# Mutating a minibinder against a GIY-YIG domain-containing protein

The target was a GIY-YIG domain-containing protein from Pseudomonadota: MELTMKNPTVENLKVLTQEFFSLHWNAVLLGSDYPEWSDIYEFTGSMPNHDKQGVYAFVKNGVVTYIGVGASSNGTGRYAGHGLGKRFQSYSKVVDGRHVPTDPRLVDAGAMITIGFKPEQSYLAYALEMFLIGKMSTEHNINRPSK

The starting design was a 76-residue minibinder: MKFEEAKELAKDVIDLFEEKGLSEEEVESLREDLEEVVATNDVEELKDYIQYVLNDASPDADITQEEYEELKRRVQ

All structures and binding effects described here were computed, and none was measured in an experiment.

The target's site combined helical residues between Ala80 and Gln89, strand residues including Val94 and His99, and loops carrying Ser46, His50, Arg78 and Asp96. The binder met it mainly through helix 3, which presented Tyr52, Asn55, Asp56, Pro59 and Asp60, while helix 4 added Gln65 and Tyr68.

Every mutation was made in the binder. Each variant was built on the best design so far, called the template, and compared with it.

## Aspartate in place of Ser58, serine in place of Asp60, leucine in place of Tyr68

The predicted verdict on these three mutations was a loss. Originally, Ser58 grazed target Val94 and Gly97, Asp60 hydrogen-bonded to target Ser46, and Tyr68 rested against target Val94. The variant could not be placed reliably, and no single mutation could be blamed. The starting design remained the template.

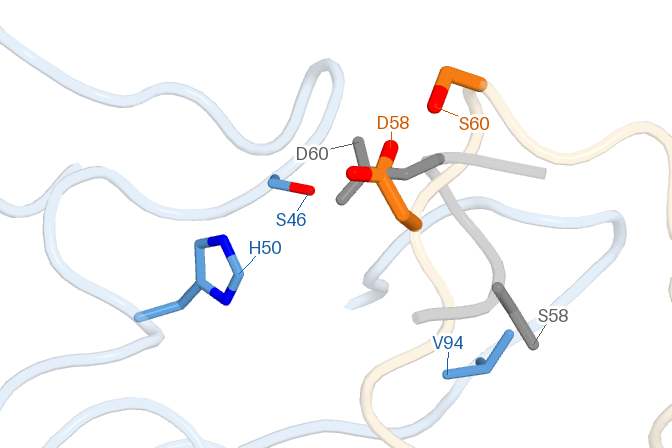
Aspartate in place of Ser58 and serine in place of Asp60, overlaid on the earlier pose, with old side chains gray, new ones orange and target Ser46, His50 and Val94 blue. Here and below, any dashes link polar atoms that lie close in one sampled model; the text follows the consensus of the predictions, so the two can differ.

## Tyrosine in place of Asp48, leucine in place of Asp56, asparagine in place of Ser58

The modelled effect of this trio on affinity was detrimental. Asp56 had hydrogen-bonded to target His50, whereas Asp48 and Ser58 made only glancing contacts. A leucine side chain cannot form that bond, but without a dependable pose the cause stayed open. All three mutations were dropped.

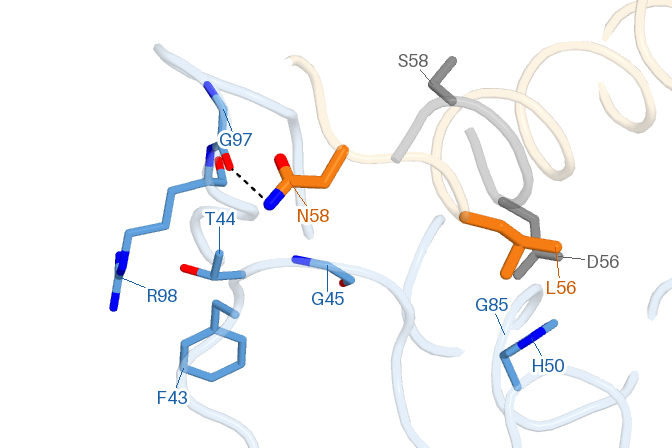
Leucine in place of Asp56 and asparagine in place of Ser58, with target Gly45, His50, Gly85 and Gly97.

## Isoleucine in place of Gln65

Taken alone, isoleucine here was predicted to loosen binding. Gln65 had lain against target Val95 and Asp96, hydrogen-bonding to the latter's backbone. The new pose was uncertain, but losing that polar link was a plausible cost.

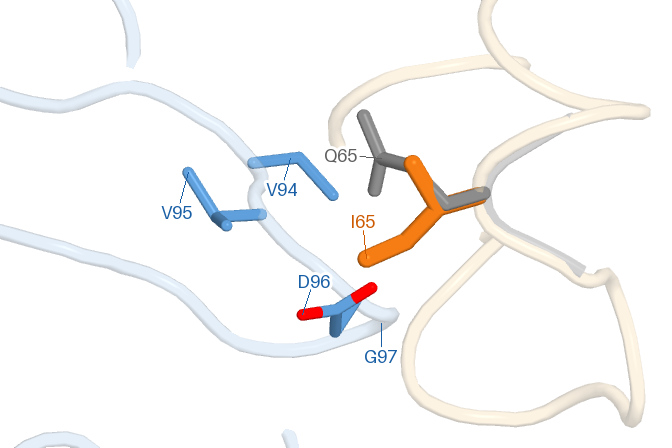
Isoleucine in place of Gln65, overlaid on the earlier pose beside target Val94 through Gly97.

## Glutamate in place of Ser58

With glutamate at position 58, computed affinity fell relative to the template. Serine had only brushed target Val94 and Gly97. A longer, charged side chain may have fitted poorly there, although no trustworthy pose emerged to show it.

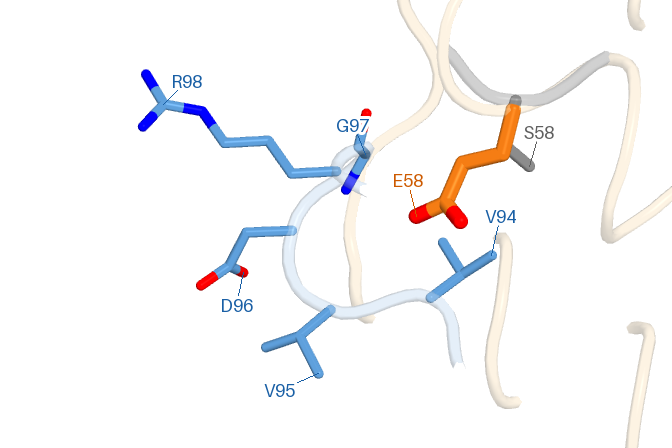
Glutamate in place of Ser58, overlaid on the earlier pose beside target Val94 through Arg98.

## Tyrosine in place of Glu26 and of Asp48, phenylalanine in place of Tyr68

The expected effect of these aromatic mutations was weaker binding. Glu26 and Asp48 had lightly touched target His50 and Lys86 respectively, and Tyr68 had leaned on target Val94. The variant's placement was too uncertain to explain the result, and the starting design stayed as template.

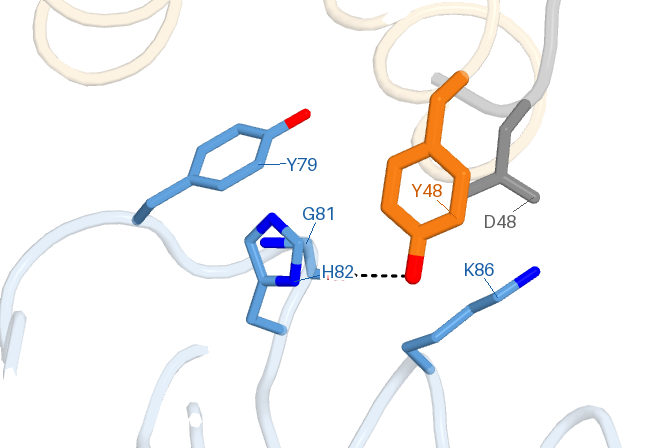
Tyrosine in place of Asp48, with target Tyr79, Gly81, His82 and Lys86.

## Asparagine in place of Asp56

For asparagine at position 56, the verdict was a large predicted gain. Aspartate had touched and hydrogen-bonded to target His50. Asparagine kept the touch but bonded instead to the backbone of target Gly85, against which it also packed. The two side chains are similar in size, but the neutral amide can donate a hydrogen bond to a backbone carbonyl, which probably suited this spot.

Elsewhere, binder Glu45 and Tyr52 gained hydrogen bonds to target His82 and His50 respectively, while Tyr52 and Asn55 gave up some earlier contacts. This variant became the template.

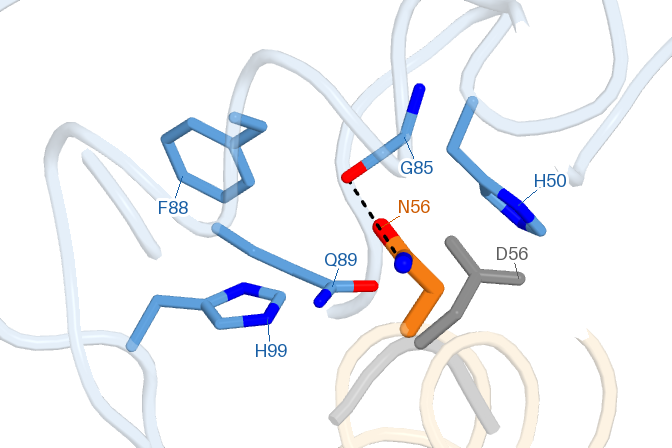
Asparagine in place of Asp56, with target His50, Gly85, Phe88 and Gln89.

## Phenylalanine in place of Asn55

On its own, phenylalanine here was predicted to tighten binding. Asn55 had packed against only target Gln89. The ring reached target Phe88, Gln89, Ser92, Lys93, Val94 and His99, and the residue's backbone hydrogen bond to His99 survived. A broad, nonpolar side chain apparently filled space between the target's helix and strands. Binder Gln65 also gained a bond to the backbone of target Val94. Phe55 was carried forward with Asn56.

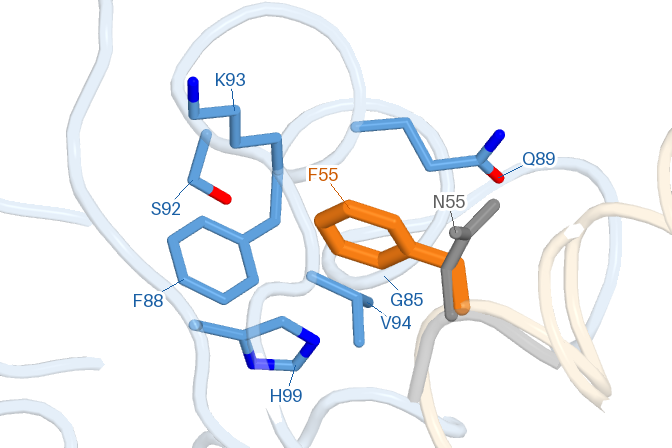
Phenylalanine in place of Asn55, among target Phe88, Gln89, Ser92, Lys93, Val94 and His99.

## Alanine in place of Ser58

Alanine at position 58 neither raised nor lowered modelled affinity. Its methyl group settled against target Val94, which serine had only skimmed, but that small contact seemed to add little. The template kept serine.

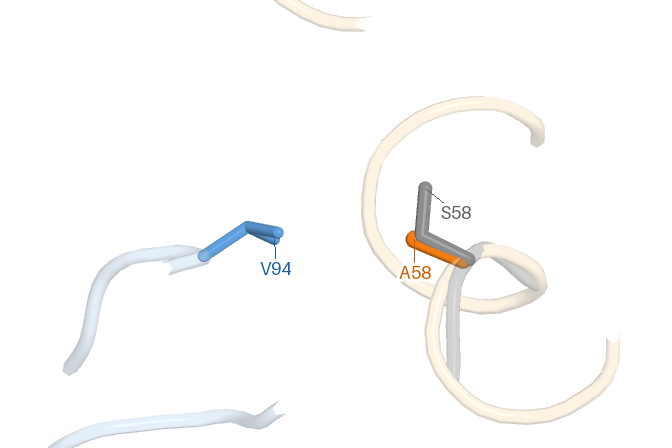
Alanine in place of Ser58, beside target Val94.

## Serine in place of Lys2

Serine at position 2 was expected to make binding neither stronger nor weaker. This loop position had no lasting contact with the target before or after, and the mutation was not kept.

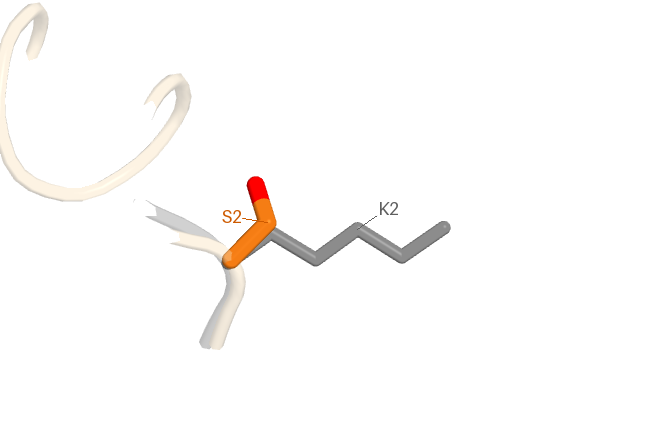
Serine in place of Lys2, with no target residue near enough to draw.

## Glutamate in place of Asp12, tyrosine in place of Ala57, alanine in place of Ser58

The computed verdict on this combination was a gain. Position 12, in helix 1, made no steady target contact in either form. Tyr57 reached target His50, which Ala57 had not, and Ala58 lay against target Val94. Binder Tyr52 traded packing against target His50 for a bond to its backbone and contact with target Gly81, and the backbone of binder Asn56 bonded to target Ser46.

Since Ala58 alone had been neutral, Tyr57 was a plausible contributor, but its addition was not tested separately. All three mutations entered the template.

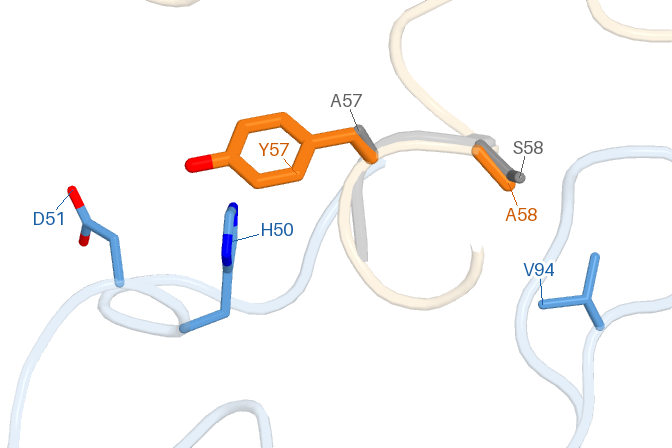
Tyrosine in place of Ala57 and alanine in place of Ser58, with target His50, Asp51 and Val94.

## Tyrosine in place of Phe55

The predicted effect of tyrosine at position 55 on affinity was detrimental. It kept phenylalanine's packing partners and added hydrogen bonds to target Ser92 and the backbone of target Lys93. However, binder Tyr52 lost its bond to the target's His50 backbone and its contact with Gly81. Burying a hydroxyl means stripping away its water, and the new bonds may not have repaid that cost or the nearby rearrangement. Phe55 stayed.

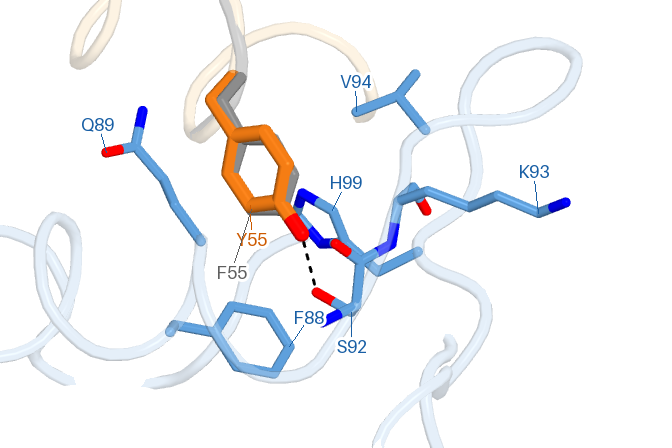
Tyrosine in place of Phe55, with target Phe88, Ser92, Lys93 and His99.

## Leucine in place of Tyr57

Taken alone, the Leu57 variant was expected to bind about as tightly as the template. Both side chains rested on target His50, suggesting that this contact did not require an aromatic ring. Tyr57 was retained.

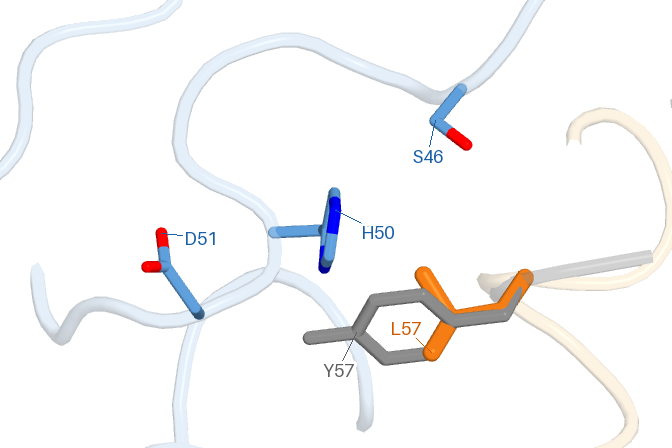
Leucine in place of Tyr57, with target Ser46, His50 and Asp51.

## Leucine in place of Asn56

With leucine at position 56, predicted affinity dropped sharply. The residue still touched target His50 but lost its contact with target Gly85 and its hydrogen bonds to Gly85 and Ser46. Binder Pro59 also parted from target Gly45 and Ser46, and binder Glu45 lost its bond to target His82. As both aspartate and leucine fared much worse than asparagine, the position appeared to need a neutral hydrogen-bond donor. Asn56 stayed.

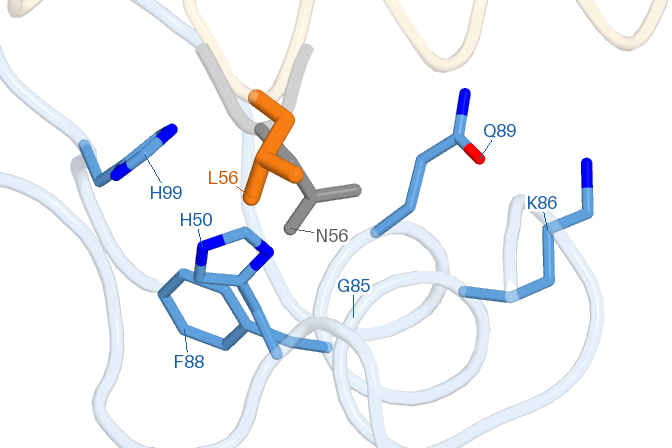
Leucine in place of Asn56, with target His50, Gly85, Lys86 and Gln89.

## Leucine in place of Phe55

The expected effect of leucine at position 55 was weaker binding. It kept contact with target Phe88, Gln89, Lys93 and His99 but no longer reached Ser92 or Val94. Being hydrophobic was apparently not enough without the ring's reach, and Phe55 was retained.

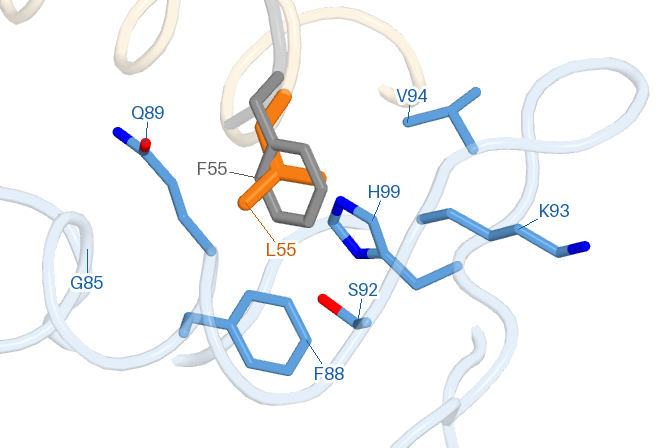
Leucine in place of Phe55, with target Phe88, Gln89, Ser92, Lys93, Val94 and His99.

## Methionine in place of Gln65

For methionine at position 65, the verdict was a large predicted loss. It lay along target Val94, Val95 and Asp96 but lacked glutamine's hydrogen bonds to the Val94 and Asp96 backbone. Together with the isoleucine result, this suggested that nonpolar packing could not replace those bonds. Gln65 stayed.

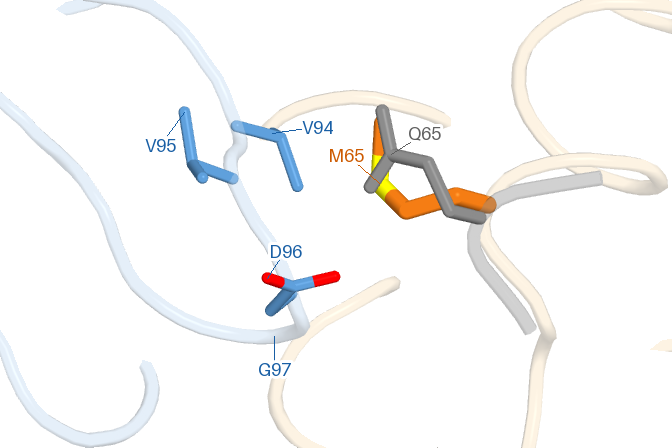
Methionine in place of Gln65, beside target Val94 through Gly97.

## Glutamate in place of Asp48

No effect on affinity was expected from glutamate at position 48. Both acids formed a salt bridge with target Lys86, whose flexible side chain presumably accommodated either length. The template was unchanged.

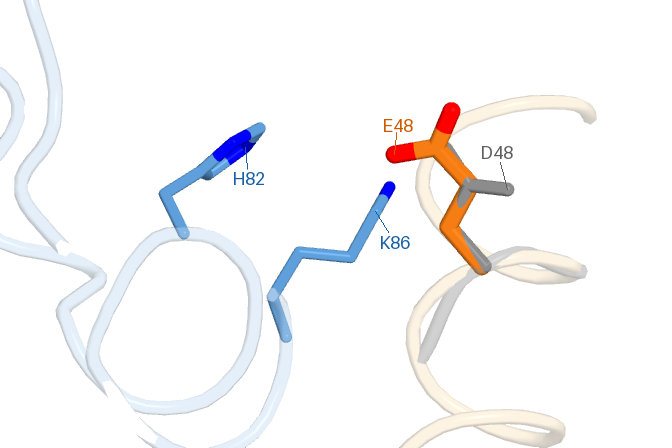
Glutamate in place of Asp48, with target His82 and Lys86.

## Leucine in place of Tyr68

By itself, leucine here was predicted to bind less tightly than the template. Both residues touched target Val94, so the local contacts did not explain the difference. Binder Asp33 lost its salt bridge to target Arg78, but that had also happened in the neutral Leu57 and Glu48 variants. Tyr68 was kept.

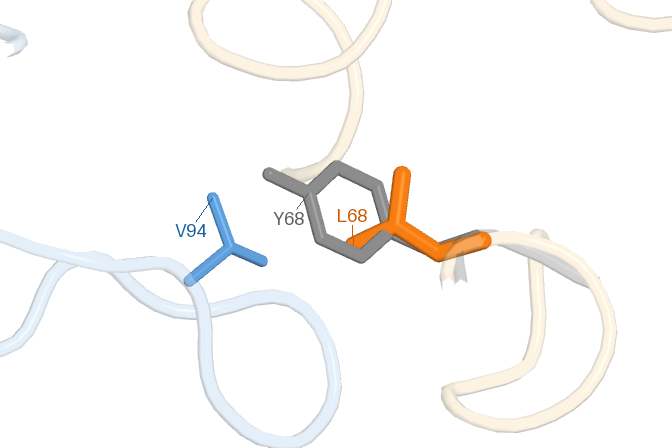
Leucine in place of Tyr68, beside target Val94.

## The final design and what the target wants

The best design carried Glu12, Phe55, Asn56, Tyr57 and Ala58. It was predicted to bind far better than the start, with a confidently modelled interface.

Its sequence was: MKFEEAKELAKEVIDLFEEKGLSEEEVESLREDLEEVVATNDVEELKDYIQYVLFNYAPDADITQEEYEELKRRVQ

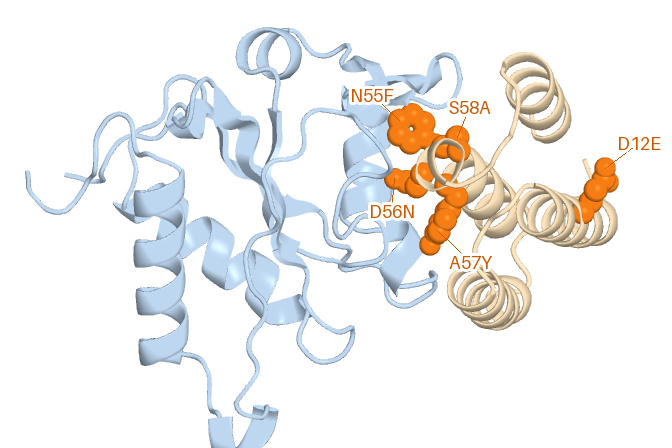
The whole final complex, with the target pale blue, the binder pale orange and side chains that differ from the start as orange spheres.

The predictions favored an interface carried by three binder positions. Position 56 did best with a small neutral amide bonding to the backbone of target Gly85, position 55 with a nonpolar aromatic ring between target Phe88 and Val94, and position 65 with glutamine bonding to the backbone of target Val94 and Asp96.

Around this core, the models preferred tyrosine to leucine at binder position 68. They accepted tyrosine or leucine at 57, a small residue at 58, and either acid at 48. They argued against aspartate or leucine at 56, asparagine, leucine or tyrosine at 55, nonpolar replacements at 65, and glutamate at 58.